Target, a DUF3887 domain-containing protein from unclassified Candidatus Rokubacteria: MIRMRALLGLTLVSLFGAGCGDRLAGATERAQAVLEARKANDIDRSLTAYGPTFYTHVSRDAWRAKLIETGRAAGQIEEYELAAWSSHYGVGWGRTGGVVQLKYRVRYALRAGDEVFVIFRPWFIGDAQLAGHHIVVPPERESGAPKSVK

Starting minibinder, 67 residues: EPSRLDVEIALLGDLSPELRARVRRDFGLTDEDDENDVFVLREDPRTYFVLQRKKGTFSAFVSVEIQ

Computed backbone of the complex, before any changes:
């Protein structure tokens, strides 16, 4: 296990060997602000973590309703884990910066699912902008109770 | 421990005709936007987004699928 920190400007390796921490730090902060707010059942707080580009595709009220329905159908978020990611630097994309995609595996009280976040990450000005979010909750395999064993 | 997402990057104009038509429909785009980059997850091709160079912004697909 490599014992390096994220703090030294680019903190390349977390204490637990994530290996991608410094390239993802701003992006994961955005995604996890959403996930933590939903874990705390504070949907209105989660809505503040999305950038203006996100709301050009869906109104704040419509997205609030989708998040509430997700919580009703799958249950409240209990834990999440970054399962996969990619990042791409954009030269000539109208802004100097990069795009990061984050896939989280999420355990809800009743189900499990995946959530993908798309973050635009400017290099010189502005904060990372959470610009896309896709939630997939497949059919339950285990409905929160263990199956009978024969 | 996180793995690498398998993302395809292509110009909108270079996508297969079926995918190009779907992306254009979802984002209200025309052939004037064919020079924009599209990012598609290979694991779920309904998850994509477009970087719109003329506006200096981008559009991402936003959805919830509960089965």
């Amino acid at each position: 296990m490599i014992r390096m920190r994220a703090l030294l400007g680019l903190t390349l390796v977390s204490l637990f060997g994530a290996g991608c921490g410094d390239r993802l730090a701003g992006a994961t902060e955005r995604a996890q602000a959403v996930l933590e707010a939903r874990k705390a059942n504070d949907i209105d707080r989660s809505l503040t973590a999305y950038g203006p580009t996100f709301y050009t595709h869906v109104s704040r009220d419509a997205w609030r309703a989708k998040l509430i329905e997700t919580g009703r159908a799958a249950g409240q978020i209990e834990e999440y884990e970054l399962a996969a990611w990619s990042s791409h630097y954009g030269v000539g994309w109208g802004r100097t910066g990069g795009v990061v995609q984050l896939k989280y595996r999420v355990r809800y009280a009743l189900r499990a699912g995946d959530e993908v976040f798309v973050i635009f990450r400017p290099w010189f000005i502005g904060d990372a902008q959470l610009a896309g979010h896709h939630i997939v909750v497949p059919p339950e395999r285990e409905s929160g109770a263990p199956k009978s064993v024969k | 421990e996180p793995s690498r997402l398998d993302v395809e990057i292509a110009l909108l104009g270079d996508l297969s005709p079926e995918l190009r038509a779907r992306v254009r429909r979802d984002f209200g785009l025309t052939d004037e936007d064919d020079e924009n980059d599209v990012f598609v997850l290979r694991e779920d091709p309904r998850t994509y987004f477009v970087l719109q160079r003329k506006k200096g912004t981008f559009s991402a697909f936003v959805s919830v699928e509960i089965q």

The site is mostly target strands, which the binder holds with both ends. Binder S3 and L5 pair backbone to backbone with target A83 and W85, while binder S63, E65 and Q67 pair with target H133, I135 and V137. Between them, binder side chains cover target H88, V99, Q101 and V118. All structures and binding effects here come from computation, not experiment.

When T47V/F61H/E65R is applied, contact with the target should strengthen, and this mutant becomes the running best. Binder V47 gives up a hydrogen bond to target H134 but stays against it, and H61 adds packing and a backbone hydrogen bond there. Binder R65 leaves H134 for target V136 and extends its backbone pairing to V137. No swap can be credited alone.

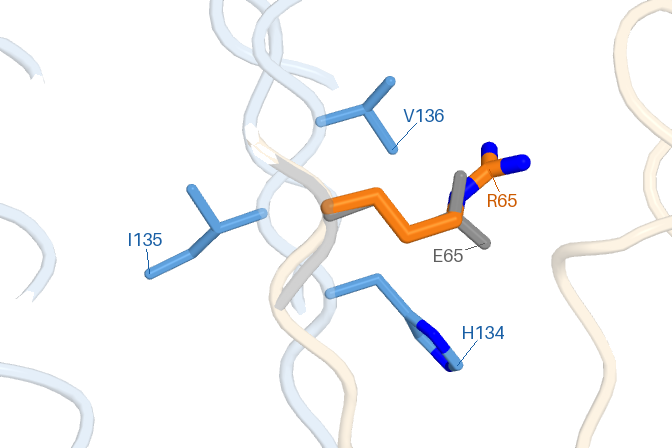
E65R beside target H134, I135 and V136, with the old side chain gray, the new one orange and target residues blue. The close-ups each come from a single predicted structure, whose polar contacts are dashed; only those that persist from model to model count as bonds in the text.

Our model estimates that P2I/L5Y greatly diminishes binding. Binder P2 normally rests on target L82 and W85, and L5 sits among A84, W85, Q101 and K103. Tyrosine may be too bulky there, but the mutant cannot be placed reliably enough to tell.

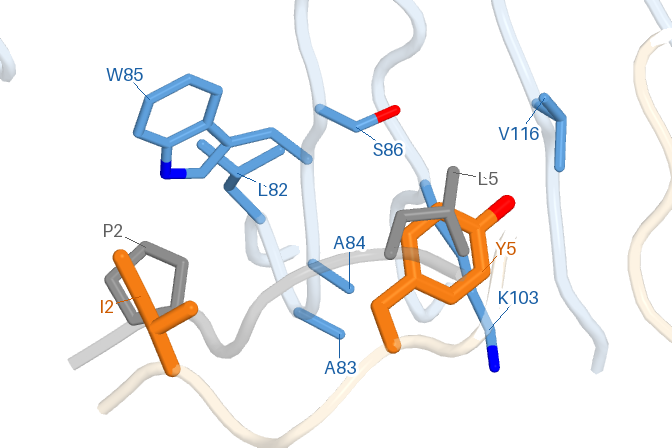
L5Y and P2I, overlaid on the earlier pose, near target L82, W85 and K103.

Taken as a set, S3P/E43T/R65E appears to disfavor predicted binding. Binder P3 loses serine's hydrogen bonds to target A83, T43 loses the salt bridge to target K103, and E65 keeps its backbone pairing but leaves target V136. The binder also shifts.

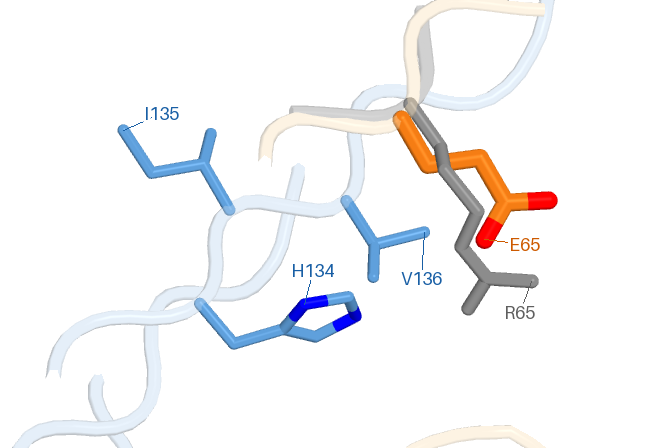
R65E beside target H134, I135 and V136.

When S3P alone is applied, contact with the target should weaken sharply. Proline has neither a backbone NH nor a hydroxyl, which likely explains the lost bonds to target A83, and the binder again moves. The contacts do not explain why the previous mutant, which includes this swap, suffers less.

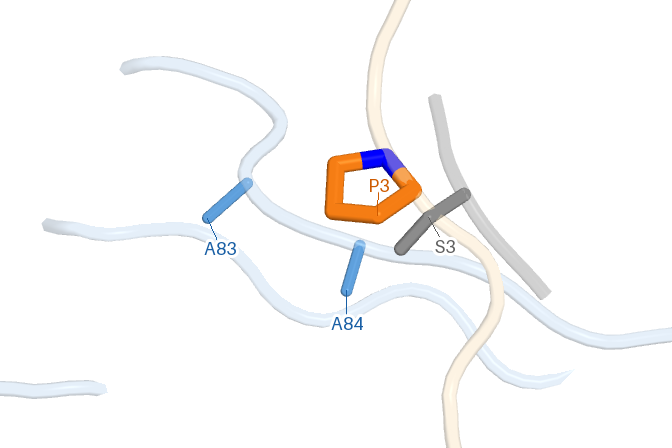
S3P near target A83 and A84, with the old binder overlaid on the new pose.

Our model estimates that S3E/L5E/L41A cuts binding severely, leaving no trustworthy placement. Two negative charges arrive where the binder pairs with target A83 and W85, one replacing a well-packed leucine. Burying that charge is plausibly costly, while binder L41 has only a light contact with target V116 to lose.

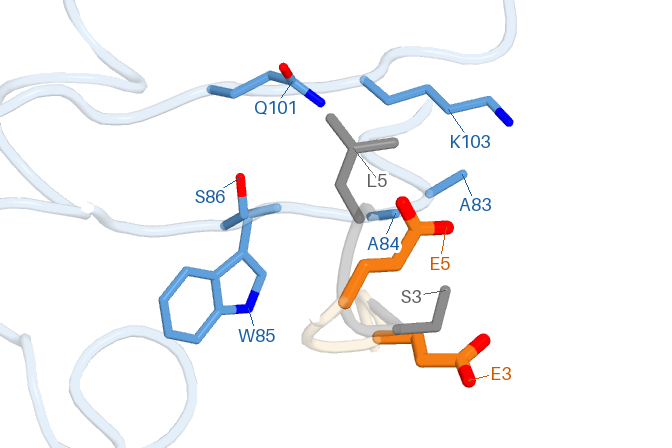
L5E and S3E near target A83, W85, Q101 and K103.

As a pair, L5F/V64I appears to strongly disfavor predicted binding, and the docking becomes uncertain. Both swaps stay hydrophobic but add volume, so crowding is a possible cause, either beside target W85 or where binder V64 fits among target W63, K66 and I135.

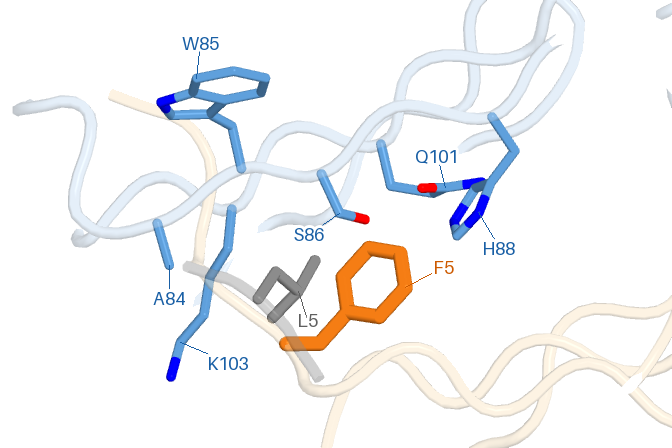
L5F, overlaid on the earlier pose, among target A84, W85, Q101 and K103.

With P2D/V47T/A60V, contact with the target should weaken greatly, and no dependable complex emerges. Aspartate puts a charge where binder P2 meets target L82 and W85, and T47 restores the starting residue. Valine may crowd the spot where binder A60 grazes target A131 and G132.

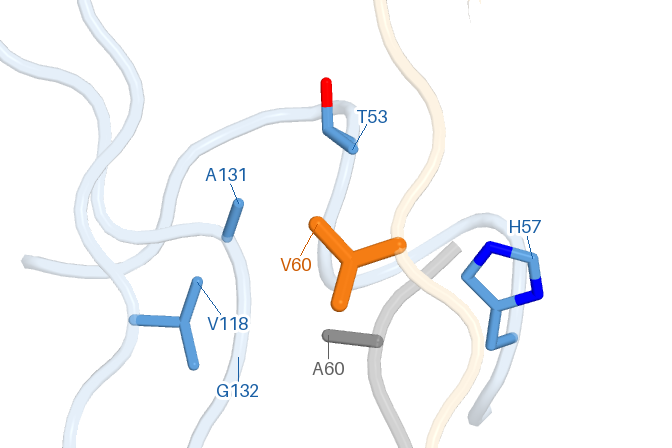
A60V near target H57, V118, A131 and G132.

Our model estimates that V47G/V64T diminishes binding. Binder G47 has no side chain to lay against target H134, and T64 keeps target I135 but loses W63 and K66 as the binder shifts. Threonine is about valine's size, so its polarity may be the drawback.

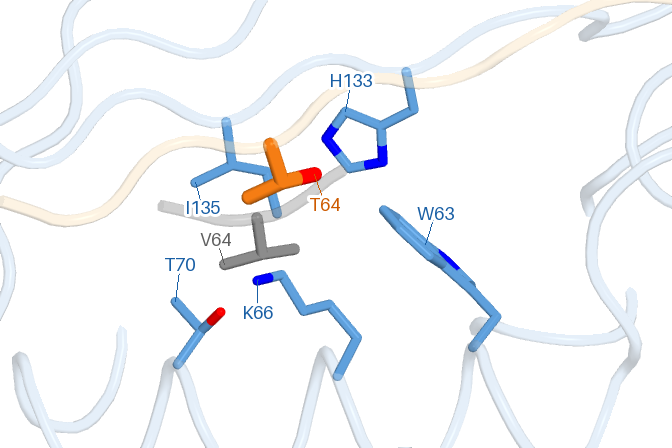
V64T among target W63, K66 and I135.

Taken together, L5V/L51M/R53I appears to heavily disfavor predicted binding, with the binder's position unresolved. Valine may be too short to fill leucine's place beside target W85. Isoleucine also cannot supply the side-chain hydrogen bond that binder R53 gives the backbone of target V91.

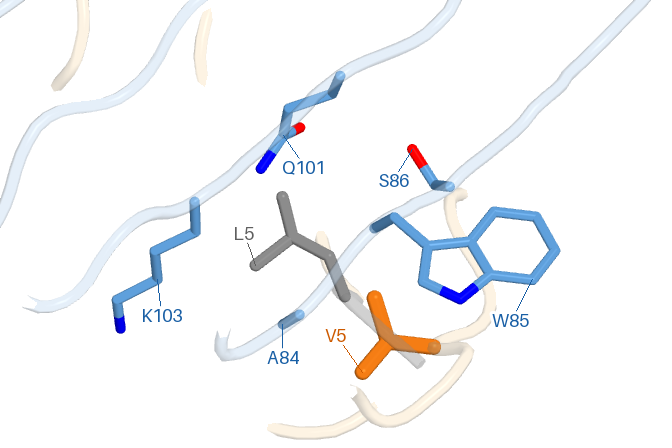
L5V among target A84, W85, Q101 and K103.

When S59D is applied, contact with the target should fall steeply. Binder S59 lies against target H57 and hydrogen-bonds to it, whereas the mutant finds no convincing fit. This lone swap suggests that the spot suits a small neutral hydroxyl better than a carboxylate.

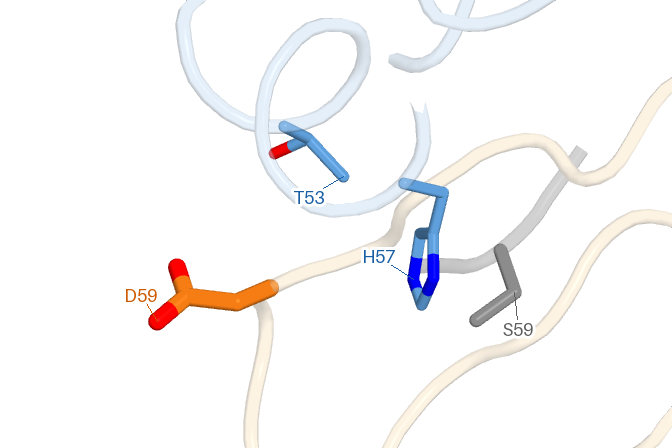
S59D, overlaid on the earlier pose, beside target T53 and H57.

Our model estimates that E32A/L51Y greatly boosts binding, and both swaps join the running best. Binder L51 only brushes target V91, but the longer Y51 hydrogen-bonds to the backbone of target G92. Binder R4 and I9 gain target F16 and L12, and L41 takes over from I9 and F39 at target H88. Binder position 32 makes no lasting contact either way, so tyrosine is the likelier contributor, though it is not tested alone.

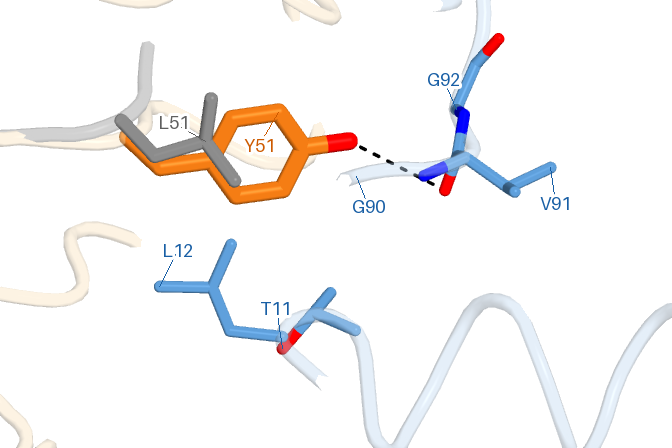
L51Y near target G90, V91 and G92, with the old binder overlaid on the new pose.

As a group, P2K/R4Q/Y48F appears to strongly disfavor predicted binding. Binder K2 keeps target L82 but loses W85, and Q4 lets go of target F16. Binder Y48 lies against target Q101, V116, V118 and H134, while F48 has no stable contact in the shifted complex. The hydroxyl may help seat the ring, although the other swaps could also cause the shift.

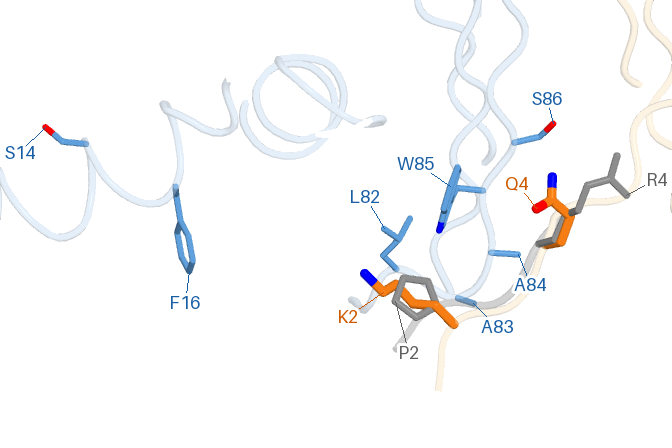
P2K and R4Q near target F16, L82 and W85.

Once S3A/F58Y/V62P is applied, contact with the target should weaken markedly. Binder A3 keeps the backbone pairing but lacks serine's extra bond to target A83. Binder Y58 stays on target F120, and P62 retains valine's neighbors, target F54, V58 and W63. Next door, binder H61 loses its pairing with target H133, perhaps because proline distorts the strand.

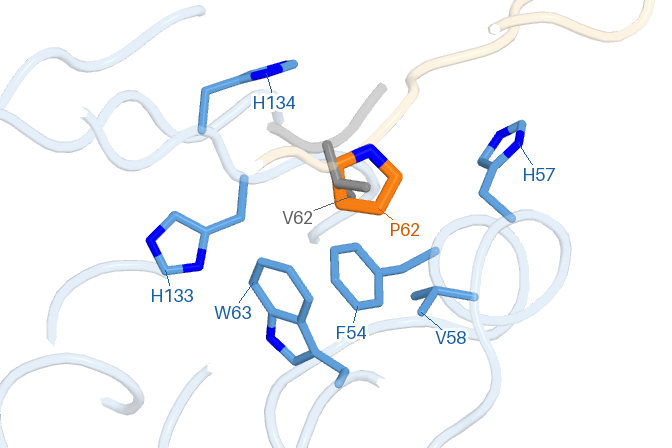
V62P among target F54, H57, V58, W63 and H133.

Our model estimates that L41K/R53L sharply reduces binding, and it cannot settle on a placement. Lysine brings a charge to where binder L41 covers target H88 and Q101, probably a poor trade. Binder R53 now only skims target L8, so its part is unclear.

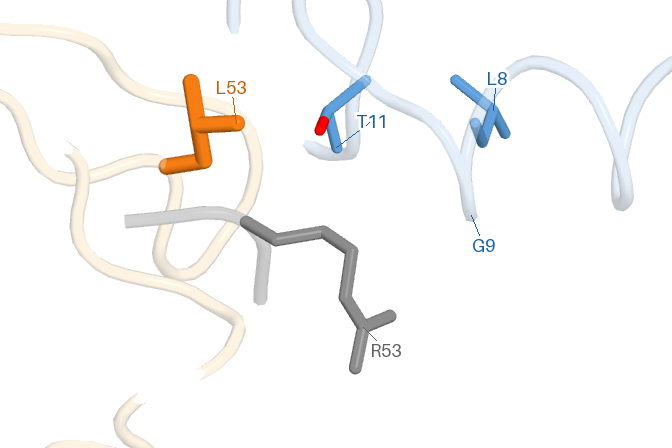
R53L, overlaid on the earlier pose, near target L8, G9 and T11.

Taken on its own, R53M appears to strongly disfavor predicted binding. A glancing contact with target L8 becomes one with W93, the binder moves, and its Y48 loses target V116 and H134. Arginine's sparse direct contact does not explain so large an effect.

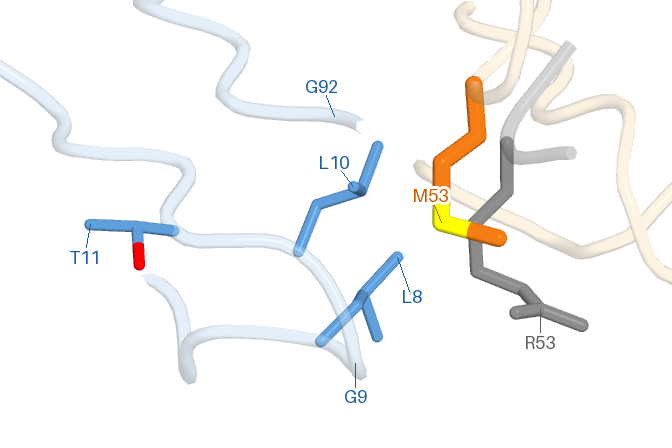
R53M near target L8, G9, L10 and G92.

With E43D/Y51F/I66S, contact with the target should weaken greatly. Binder D43 preserves the salt bridge to target K103, but F51, lacking a hydroxyl, trades the bond to target G92 for packing on F120. Binder I66 spans target T70, A73 and V137, whereas the small, polar S66 scarcely reaches V137. Either loss could contribute to the accompanying shift.

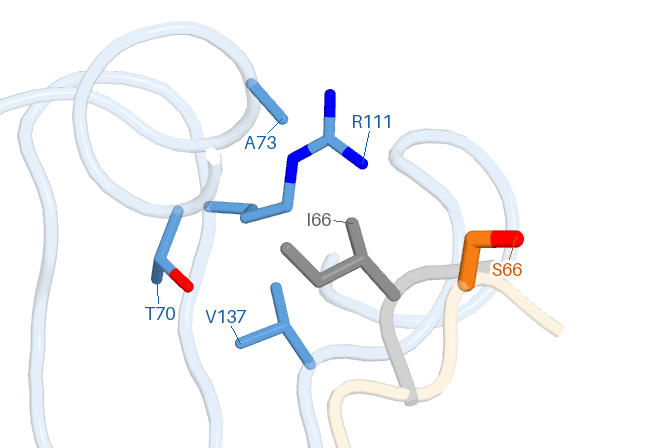
I66S near target T70, A73 and V137.

Our model estimates that F39Y boosts binding, and the swap is kept. Binder F39 only grazes target G9, while Y39 rests on A6 and G9 and hydrogen-bonds to the backbone of target R5. The added hydroxyl likely anchors the ring there. Binder Y51 also gains packing on target G90.

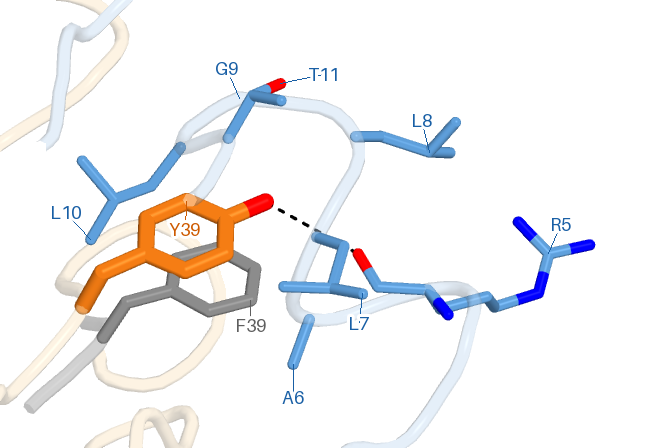
F39Y beside target R5, A6 and G9.

The best design overall carries E32A/F39Y/T47V/L51Y/F61H/E65R and is predicted to bind far better than the start: EPSRLDVEIALLGDLSPELRARVRRDFGLTDADDENDVYVLREDPRVYFVYQRKKGTFSAHVSVRIQ

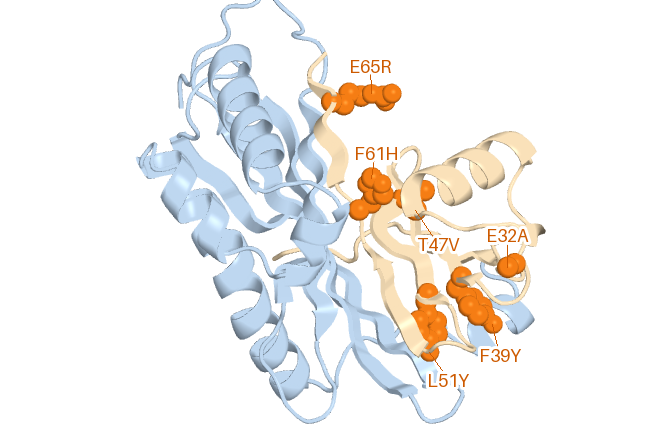
The final complex, with the target pale blue, the binder pale orange and side chains that differ from the start as orange spheres.

The predictions favor a binder that pairs its backbone with the target in two places, around A83 to W85 and H133 to V137. At the first, they favor binder P2, S3 with its hydroxyl, and the medium-sized, nonpolar L5. Every mutant that replaces this leucine fares far worse, though each carries other swaps. At the second, they favor nonpolar binder V62, V64 and I66 facing the target's helices, along with the V47, H61 and R65 combination.

Elsewhere on the binder, they favor tyrosines at 39 and 51, within reach of target backbone, packing from L41, Y48, F49 and F58, and an acid at 43 opposite target K103. The clearest swaps to avoid are S3P, S59D and R53M, each predicted to be very costly alone. Combined mutants also argue, less directly, against charges at binder positions 2, 5 and 41, proline at 62, and small polar residues at 64 and 66.